# Designing a minibinder for a winged helix-turn-helix regulator

The target is a winged helix-turn-helix transcriptional regulator from the Terrabacteria group.

Target sequence: MAPTTSPPVEAGTAADEPAPVGTHVPGALVLLTRLGRQVYRDATEDLLGMGLKQFVVLNQLREDVGTPQQRLAEHLCLGANILVLLLNGVESAGWAERRRDPADRRRHLVHRTPAGTAALARAEQAMDSVEDLVLGHLSPDERATLRALLARALGD

Starting binder sequence: SSAAHHPYAAAILMEYLREALEKGDGEIARMVAGEFRSPEEFEDFLRLRFEPEEAEELLRLAA

Predicted complex (target, then binder):
Amino acid sequence: MAPTTSPPVEAGTAADEPAPVGTHVPGALVLLTRLGRQVYRDATEDLLGMGLKQFVVLNQLREDVGTPQQRLAEHLCLGANILVLLLNGVESAGWAERRRDPADRRRHLVHRTPAGTAALARAEQAMDSVEDLVLGHLSPDERATLRALLARALGD
Amino acid sequence: SSAAHHPYAAAILMEYLREALEKGDGEIARMVAGEFRSPEEFEDFLRLRFEPEEAEELLRLAA
Repeated sequence: MAPTTSPPVEAGTAADEPAPVGTHVPGALVLLTRLGRQVYRDATEDLLGMGLKQFVVLNQLREDVGTPQQRLAEHLCLGANILVLLLNGVESAGWAERRRDPADRRRHLVHRTPAGTAALARAEQAMDSVEDLVLGHLSPDERATLRALLARALGD
Repeated sequence: SSAAHHPYAAAILMEYLREALEKGDGEIARMVAGEFRSPEEFEDFLRLRFEPEEAEELLRLAA
């Protein structure tokens, strides 16, 4: 229930609430949360060709330069065991490879493979379709404006 | 330091937990449980994000 302007001294009548224009419009943070949930619903594995977790980890990798496995765990805020499980999955798919770091044999470097780069490119193209589903009521110019405003809000 | 509060970590852990439910995979469930500081934090994470029956099954799988 929207807060009423009635002070406690009013004899408990709540019958005279105005219907201001803004009472039916959620705030921006609520709208952002709802949009984020819509992305999760629409970014399916069938559409992307991979799970969202594979998409996230492949985006952190490069084909030309190995990423230290410890740095990857730090970026994703995951413990070593879950990261190994995640990396096993993308290696089994042929999308990434782990190699020992020649400068420090205790470390592993993770490379995206050419197949992983191709799979990621297809998933990125499918993400454009997710944007169309989620932001379908916005024109391309309105989407560009939204992106710029969100980037400013995030300090990007 | 808790994975439960980082958005990428939470999303990844949720996907693994759904997989564990689908496959009845206790090993995955136990590995996800290991990302939490305590069994209580893991249980709270499950009860907030899953239906009660699913949370109970995940607790059984992770035991």

All structures and effects on binding here are computed rather than measured, and they may be mistaken.

## Helices 1 and 2 against the target's nonpolar patch

The first mutant combines His6Tyr, Leu13Gln and Tyr16Gly, and predicted affinity falls sharply. In the parent (the best design so far), the binder's loop residue His6 rests on target Cys77. On helix 1, Leu13 covers target Leu78 and Ile82, while Tyr16 lies against target Lys53, Ile82 and Leu85 and hydrogen-bonds to the Leu86 backbone. The mutant cannot be placed reliably, but a polar glutamine and a bare glycine would probably cover this greasy patch poorly.

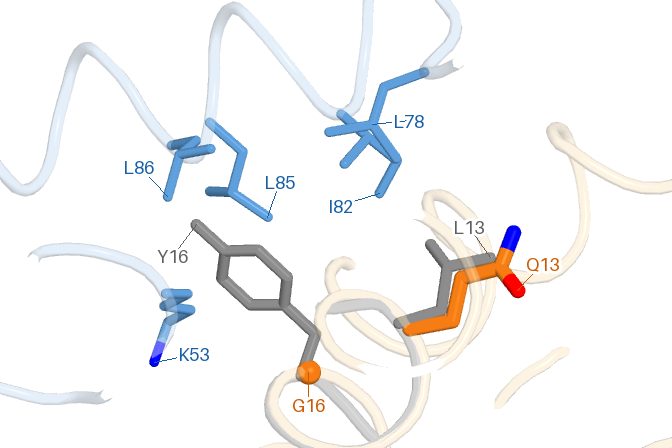
Tyr16Gly and Leu13Gln are laid onto the parent's pose, with old side chains gray, new ones orange, and target Lys53, Leu78, Ile82, Leu85 and Leu86 blue. Only one of the repeated predictions is pictured each time, with dashes for its possible hydrogen bonds; a bond that most other predictions lack is treated as absent in the text.

Glu35His, on binder helix 2, is expected to hurt. Like glutamate, histidine hydrogen-bonds to the target's Gly79 backbone and touches Leu78 and Ile82, so its own contacts do not explain the decline. Binder Leu13 loses touch with target Leu78, which may reflect disturbed packing nearby.

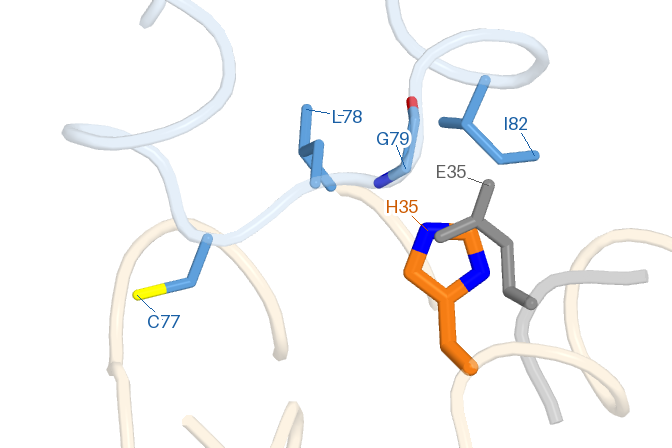
Glu35His is shown beside target Leu78, Gly79 and Ile82.

With His6Ile, Tyr16Leu and Glu35Leu, predicted affinity drops steeply, and no dependable pose emerges. Leucine side chains cannot make the parent's hydrogen bonds to the backbones of target Leu86 and Gly79, and binder position 16 loses its broad ring. Any of the changes could be responsible.

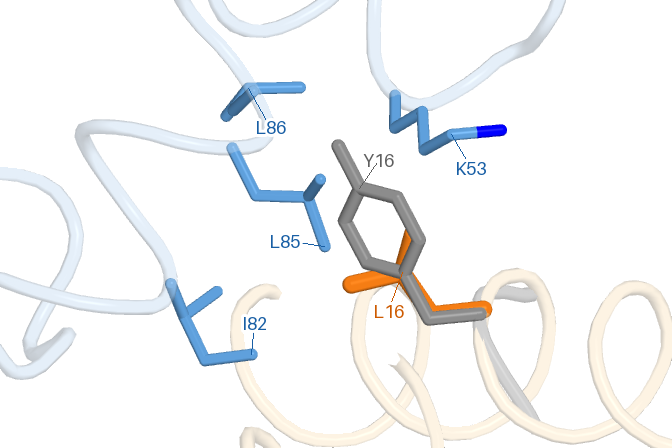
Tyr16Leu is overlaid on the parent's pose near target Lys53, Ile82, Leu85 and Leu86.

## Helix 1 around target Lys53

Glu15Asp raises predicted affinity. Both acids hydrogen-bond to the backbone of target Leu52 and Lys53, at the start of a helix, where exposed NH groups welcome a carboxylate. Aspartate adds a salt bridge to Lys53 and a hydrogen bond from its own backbone to target Tyr40, although binder Tyr16 slips off target Ile82. The shorter side chain seems to place the charge better. This mutant becomes the parent.

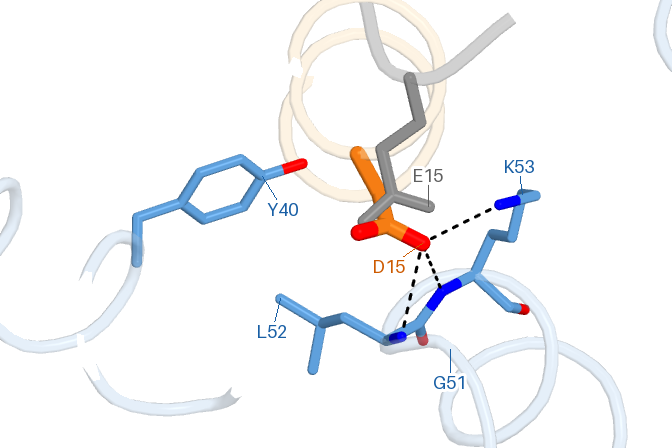
Glu15Asp appears with target Tyr40, Gly51, Leu52 and Lys53.

Tyr16Asn is expected to hurt badly. Asparagine hydrogen-bonds to target Lys53 but no longer reaches Leu85 or Leu86. The binder also loses the Asp15 salt bridge and a hydrogen bond from His6 to the target's His75 backbone. A small polar group apparently cannot replace a ring spread across nonpolar side chains.

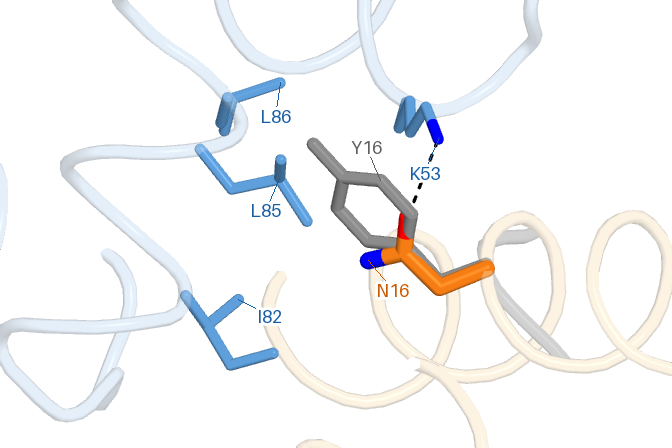
Tyr16Asn is drawn with target Lys53, Ile82, Leu85 and Leu86.

Combining Ala9Ile, Leu13Met and Tyr16Met sends predicted affinity far down and leaves the pose uncertain. The parent's Ala9 sits against target Cys77, close enough for a hydrogen bond between its backbone and that of target Leu76. Branched isoleucine may crowd that spot, and flexible methionines may fit the nonpolar patch less snugly.

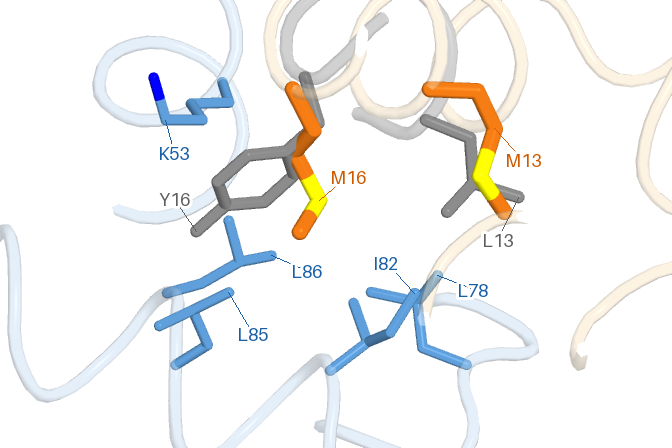
Tyr16Met and Leu13Met are shown near target Lys53, Leu78, Ile82, Leu85 and Leu86.

## The binder's loops and the rim of the interface

His6Tyr alone leaves predicted affinity about level, and the parent is kept. Tyrosine still leans on target Cys77 but gives up the hydrogen bond to the His75 backbone, suggesting that this bond contributes little.

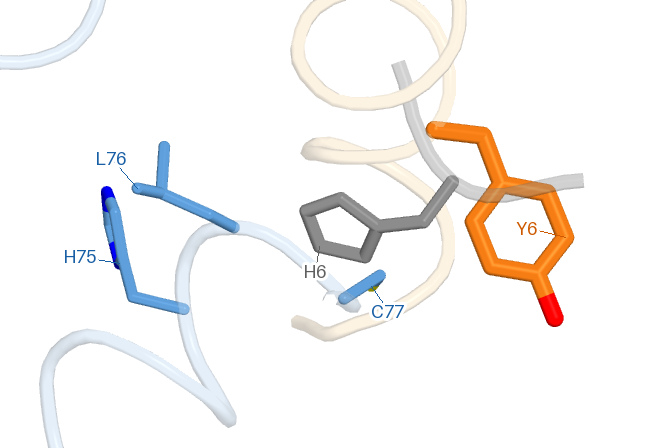
His6Tyr sits beside target His75, Leu76 and Cys77.

Glu19Phe, Val32Leu and Glu51Arg together are expected to hurt severely. In the parent, Glu19 forms a salt bridge with target Lys53, loop residue Glu51 forms one with target Arg41, and Val32 only grazes target Ile82. The mutant has no trustworthy pose, but removing both acids and putting a positive charge near Arg41 plausibly spoils the match of charges.

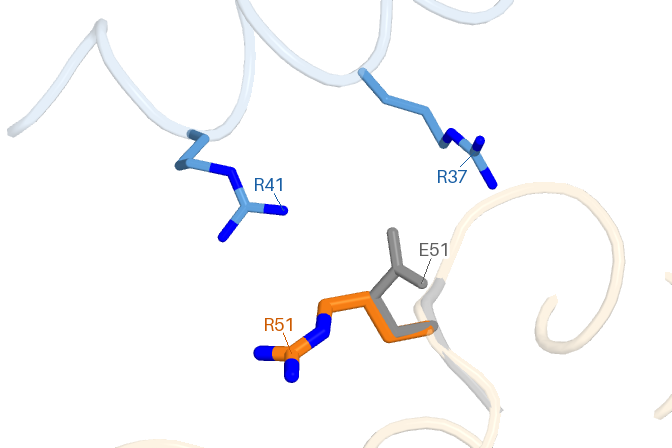
Glu51Arg is superimposed on the parent's pose near target Arg37 and Arg41.

Ser1Leu, Leu13Tyr and Met31Asp make little difference to predicted affinity and are not carried forward. Binder position 1 loses a faint contact with target Cys77, while Tyr13 covers target Leu78 and Ile82 as leucine does. On helix 2, Asp31 surrenders most of methionine's packing against target Asn81, Ile82 and Leu85. Elsewhere, binder Tyr16 regains target Ile82 and binder His6 loses its hydrogen bond, so gains and losses may cancel.

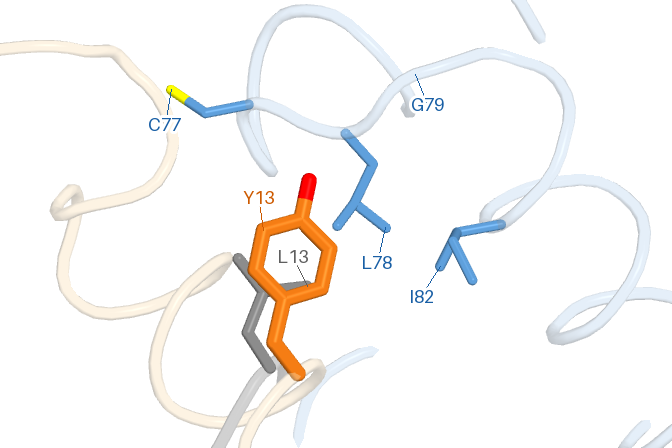
Leu13Tyr is pictured with target Cys77, Leu78, Gly79 and Ile82.

## Helix 1 along target Val56, Tyr40 and Lys53

Ala11Ile is expected to help. The parent's alanine meets the target through a hydrogen bond from its backbone to Tyr40. Isoleucine loses that bond but reaches target Val56, and burying these nonpolar side chains together probably accounts for the gain. Ile11 joins Asp15 in the parent.

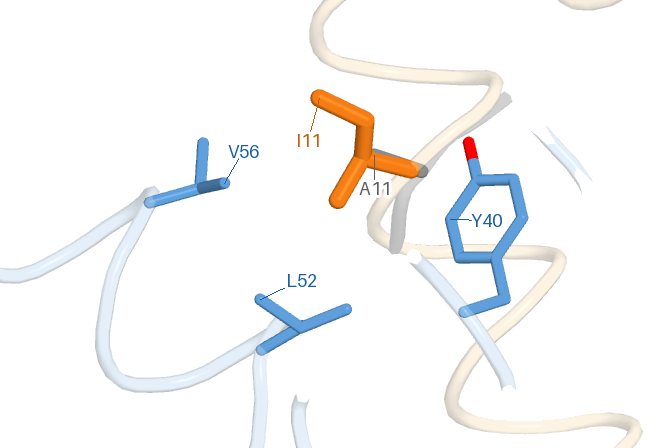
Ala11Ile is shown among target Tyr40, Leu52 and Val56.

Predicted affinity holds steady with Met14His, so the parent stays. Either side chain lies against target Tyr40. Binder Arg18 loses its contacts with that tyrosine while binder Arg49 gains a hydrogen bond to it, perhaps an even trade.

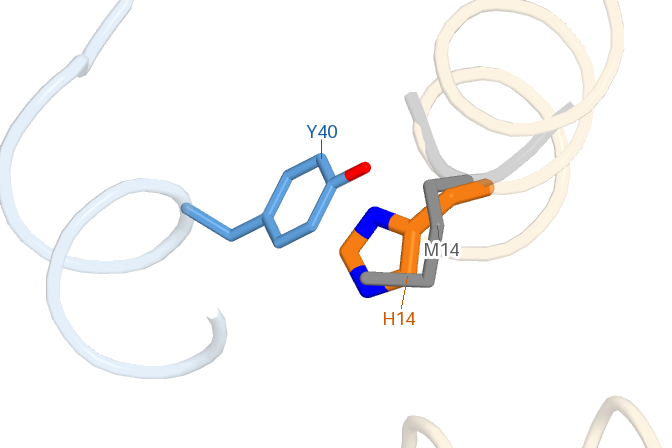
Met14His appears next to target Tyr40.

Glu19Phe on its own lowers predicted affinity. The salt bridge to target Lys53 disappears, and the ring finds no lasting partner. This helix 1 position seems to contribute through charge, which nonpolar bulk cannot supply.

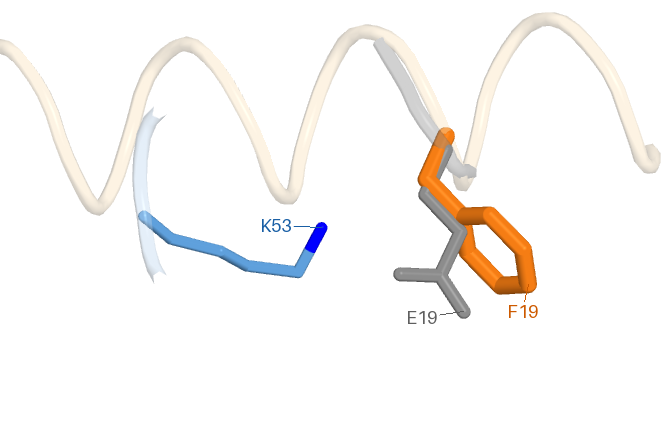
Glu19Phe is drawn with target Lys53.

With Ile12Met, Asp15Met and Tyr16Leu, predicted affinity plunges. The parent's Ile12 nestles among target Lys53, Val56, Leu76, Leu78 and Leu86, at the center of the site. The mutant reshapes that side chain while removing the binder's nearby carboxylate and aromatic ring. Each loss could matter, but their effects are mixed and the pose is unresolved.

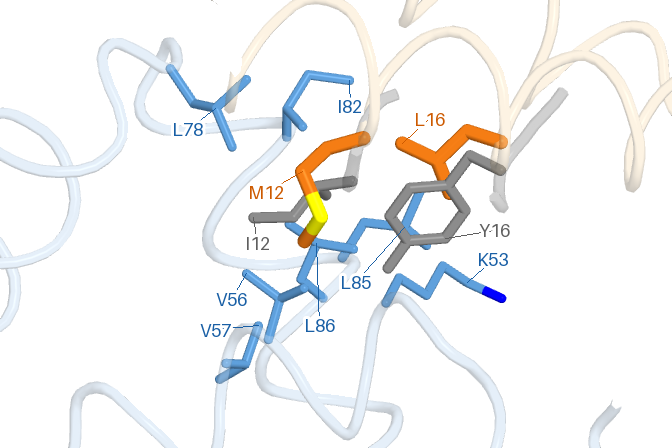
Ile12Met and Tyr16Leu are shown with target Lys53, Val56, Leu78, Ile82, Leu85 and Leu86.

## The flanking helices 2 and 3

Ala3Leu, Leu13Tyr and Glu35Tyr are expected to hurt. Binder Leu3 makes no stable contact, Tyr13 keeps its packing and bonds to the target's Gly79 backbone, and position 35 shifts its hydrogen bond from target Gly79 to Asn81. Binder His6 and Arg18 both lose contacts. Since Tyr13 also occurs in a neutral mutant and Glu35His is unfavorable alone, replacing Glu35 is a likely, though unproven, cause.

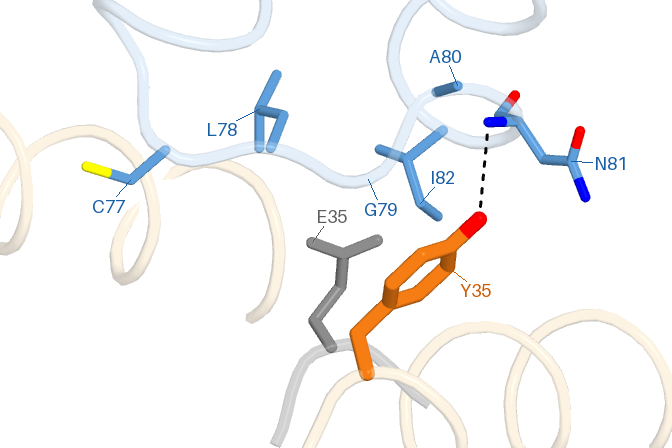
Glu35Tyr lies alongside target Leu78, Gly79, Asn81 and Ile82.

Asp44Glu, on binder helix 3, leaves predicted affinity essentially unchanged and is not kept. Neither acid engages the target steadily, and the charge is the same.

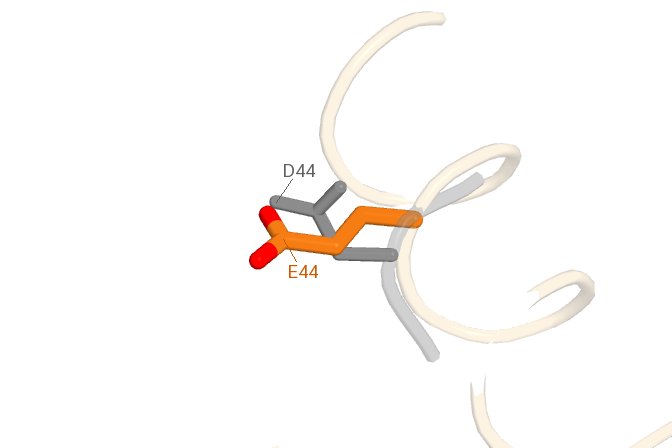
Asp44Glu is shown with no target residue near enough to draw.

## Across the face of helix 1

Predicted affinity rises with Met14Arg, Tyr16Phe and Ile28Leu. Binder Phe16 retains the packing on target Lys53, Ile82, Leu85 and Leu86 without tyrosine's hydrogen bond, implying that the ring matters more than the hydroxyl. Binder Arg14 stays on target Tyr40, and Leu28, on helix 2, just brushes target Leu85.

Binder Arg18 leaves Tyr40 for a salt bridge with target Glu45, although it also nears the like charge of Lys53. The backbone of binder Arg47 gains a hydrogen bond to target Arg37. No single change can take the credit, and all three pass into the parent.

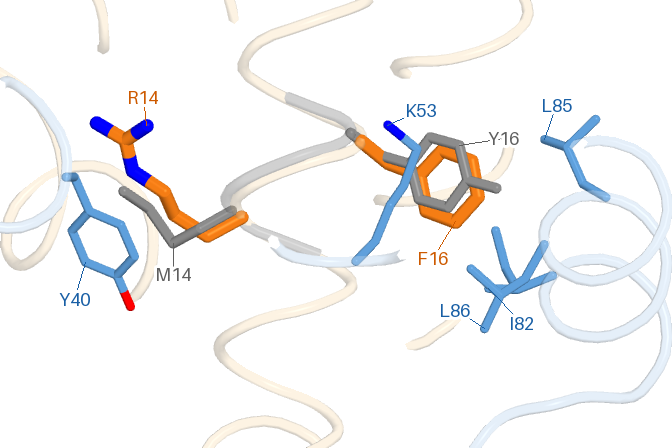
Tyr16Phe and Met14Arg appear with target Tyr40, Lys53, Ile82, Leu85 and Leu86.

Tyr8Asn, Ala9Tyr and Ile11Leu bring a large fall in predicted affinity. The parent's Tyr8 spans target Val56, Gln60, His75 and Leu76, whereas asparagine reaches only Val56. Binder Tyr9 picks up target Leu78 as binder Leu13 loses it, and binder His6 lets go of target His75 and Leu76. Binder Leu11 keeps isoleucine's partners, so the missing ring at position 8 or crowding at 9 seems the likelier cause.

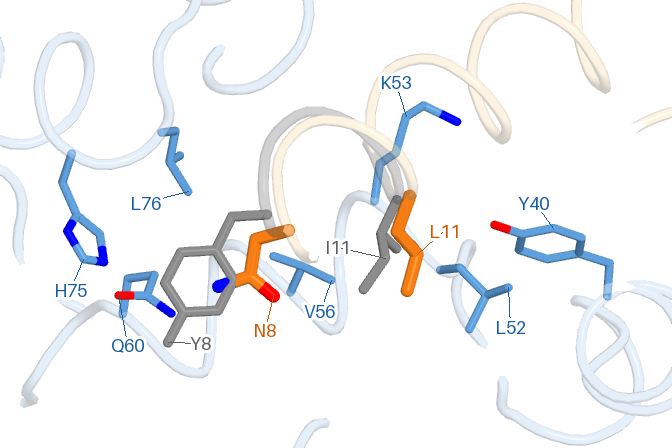
Tyr8Asn and Ile11Leu are drawn with target Leu52, Val56, Gln60, His75 and Leu76.

## The whole interface

The best design carries Ala11Ile, Met14Arg, Glu15Asp, Tyr16Phe and Ile28Leu, and its predicted affinity is far above that of the start.

Final binder sequence: SSAAHHPYAAIILRDFLREALEKGDGELARMVAGEFRSPEEFEDFLRLRFEPEEAEELLRLAA

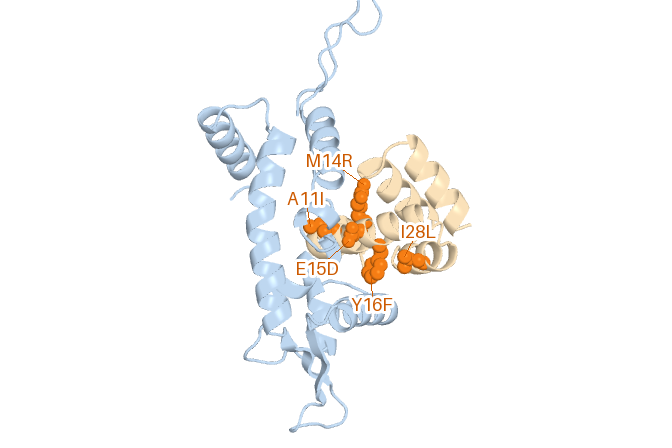
The final complex has the target in pale blue and the binder in pale orange, with side chains that differ from the start as orange spheres.

The predictions favor a binder whose helix 1 presents a nonpolar face. Ile12 occupies the center, Ile11 meets target Leu52 and Val56, and Leu13 covers target Leu78 and Ile82. Position 16 does best with an aromatic ring against target Leu85 and Leu86. A ring at binder position 8 and a small residue at 9 also appear preferable, though that evidence comes from combined changes.

Around this face, the models favor acids: Asp15 and Glu19 for target Lys53, Glu35 for the target's Gly79 backbone, and probably Glu51 for target Arg41. Binder positions 6, 14 and 44 tolerate some variation. The predictions argue against removing the aromatic rings, crowding position 9, or trading these interface acids for bulky or positively charged side chains.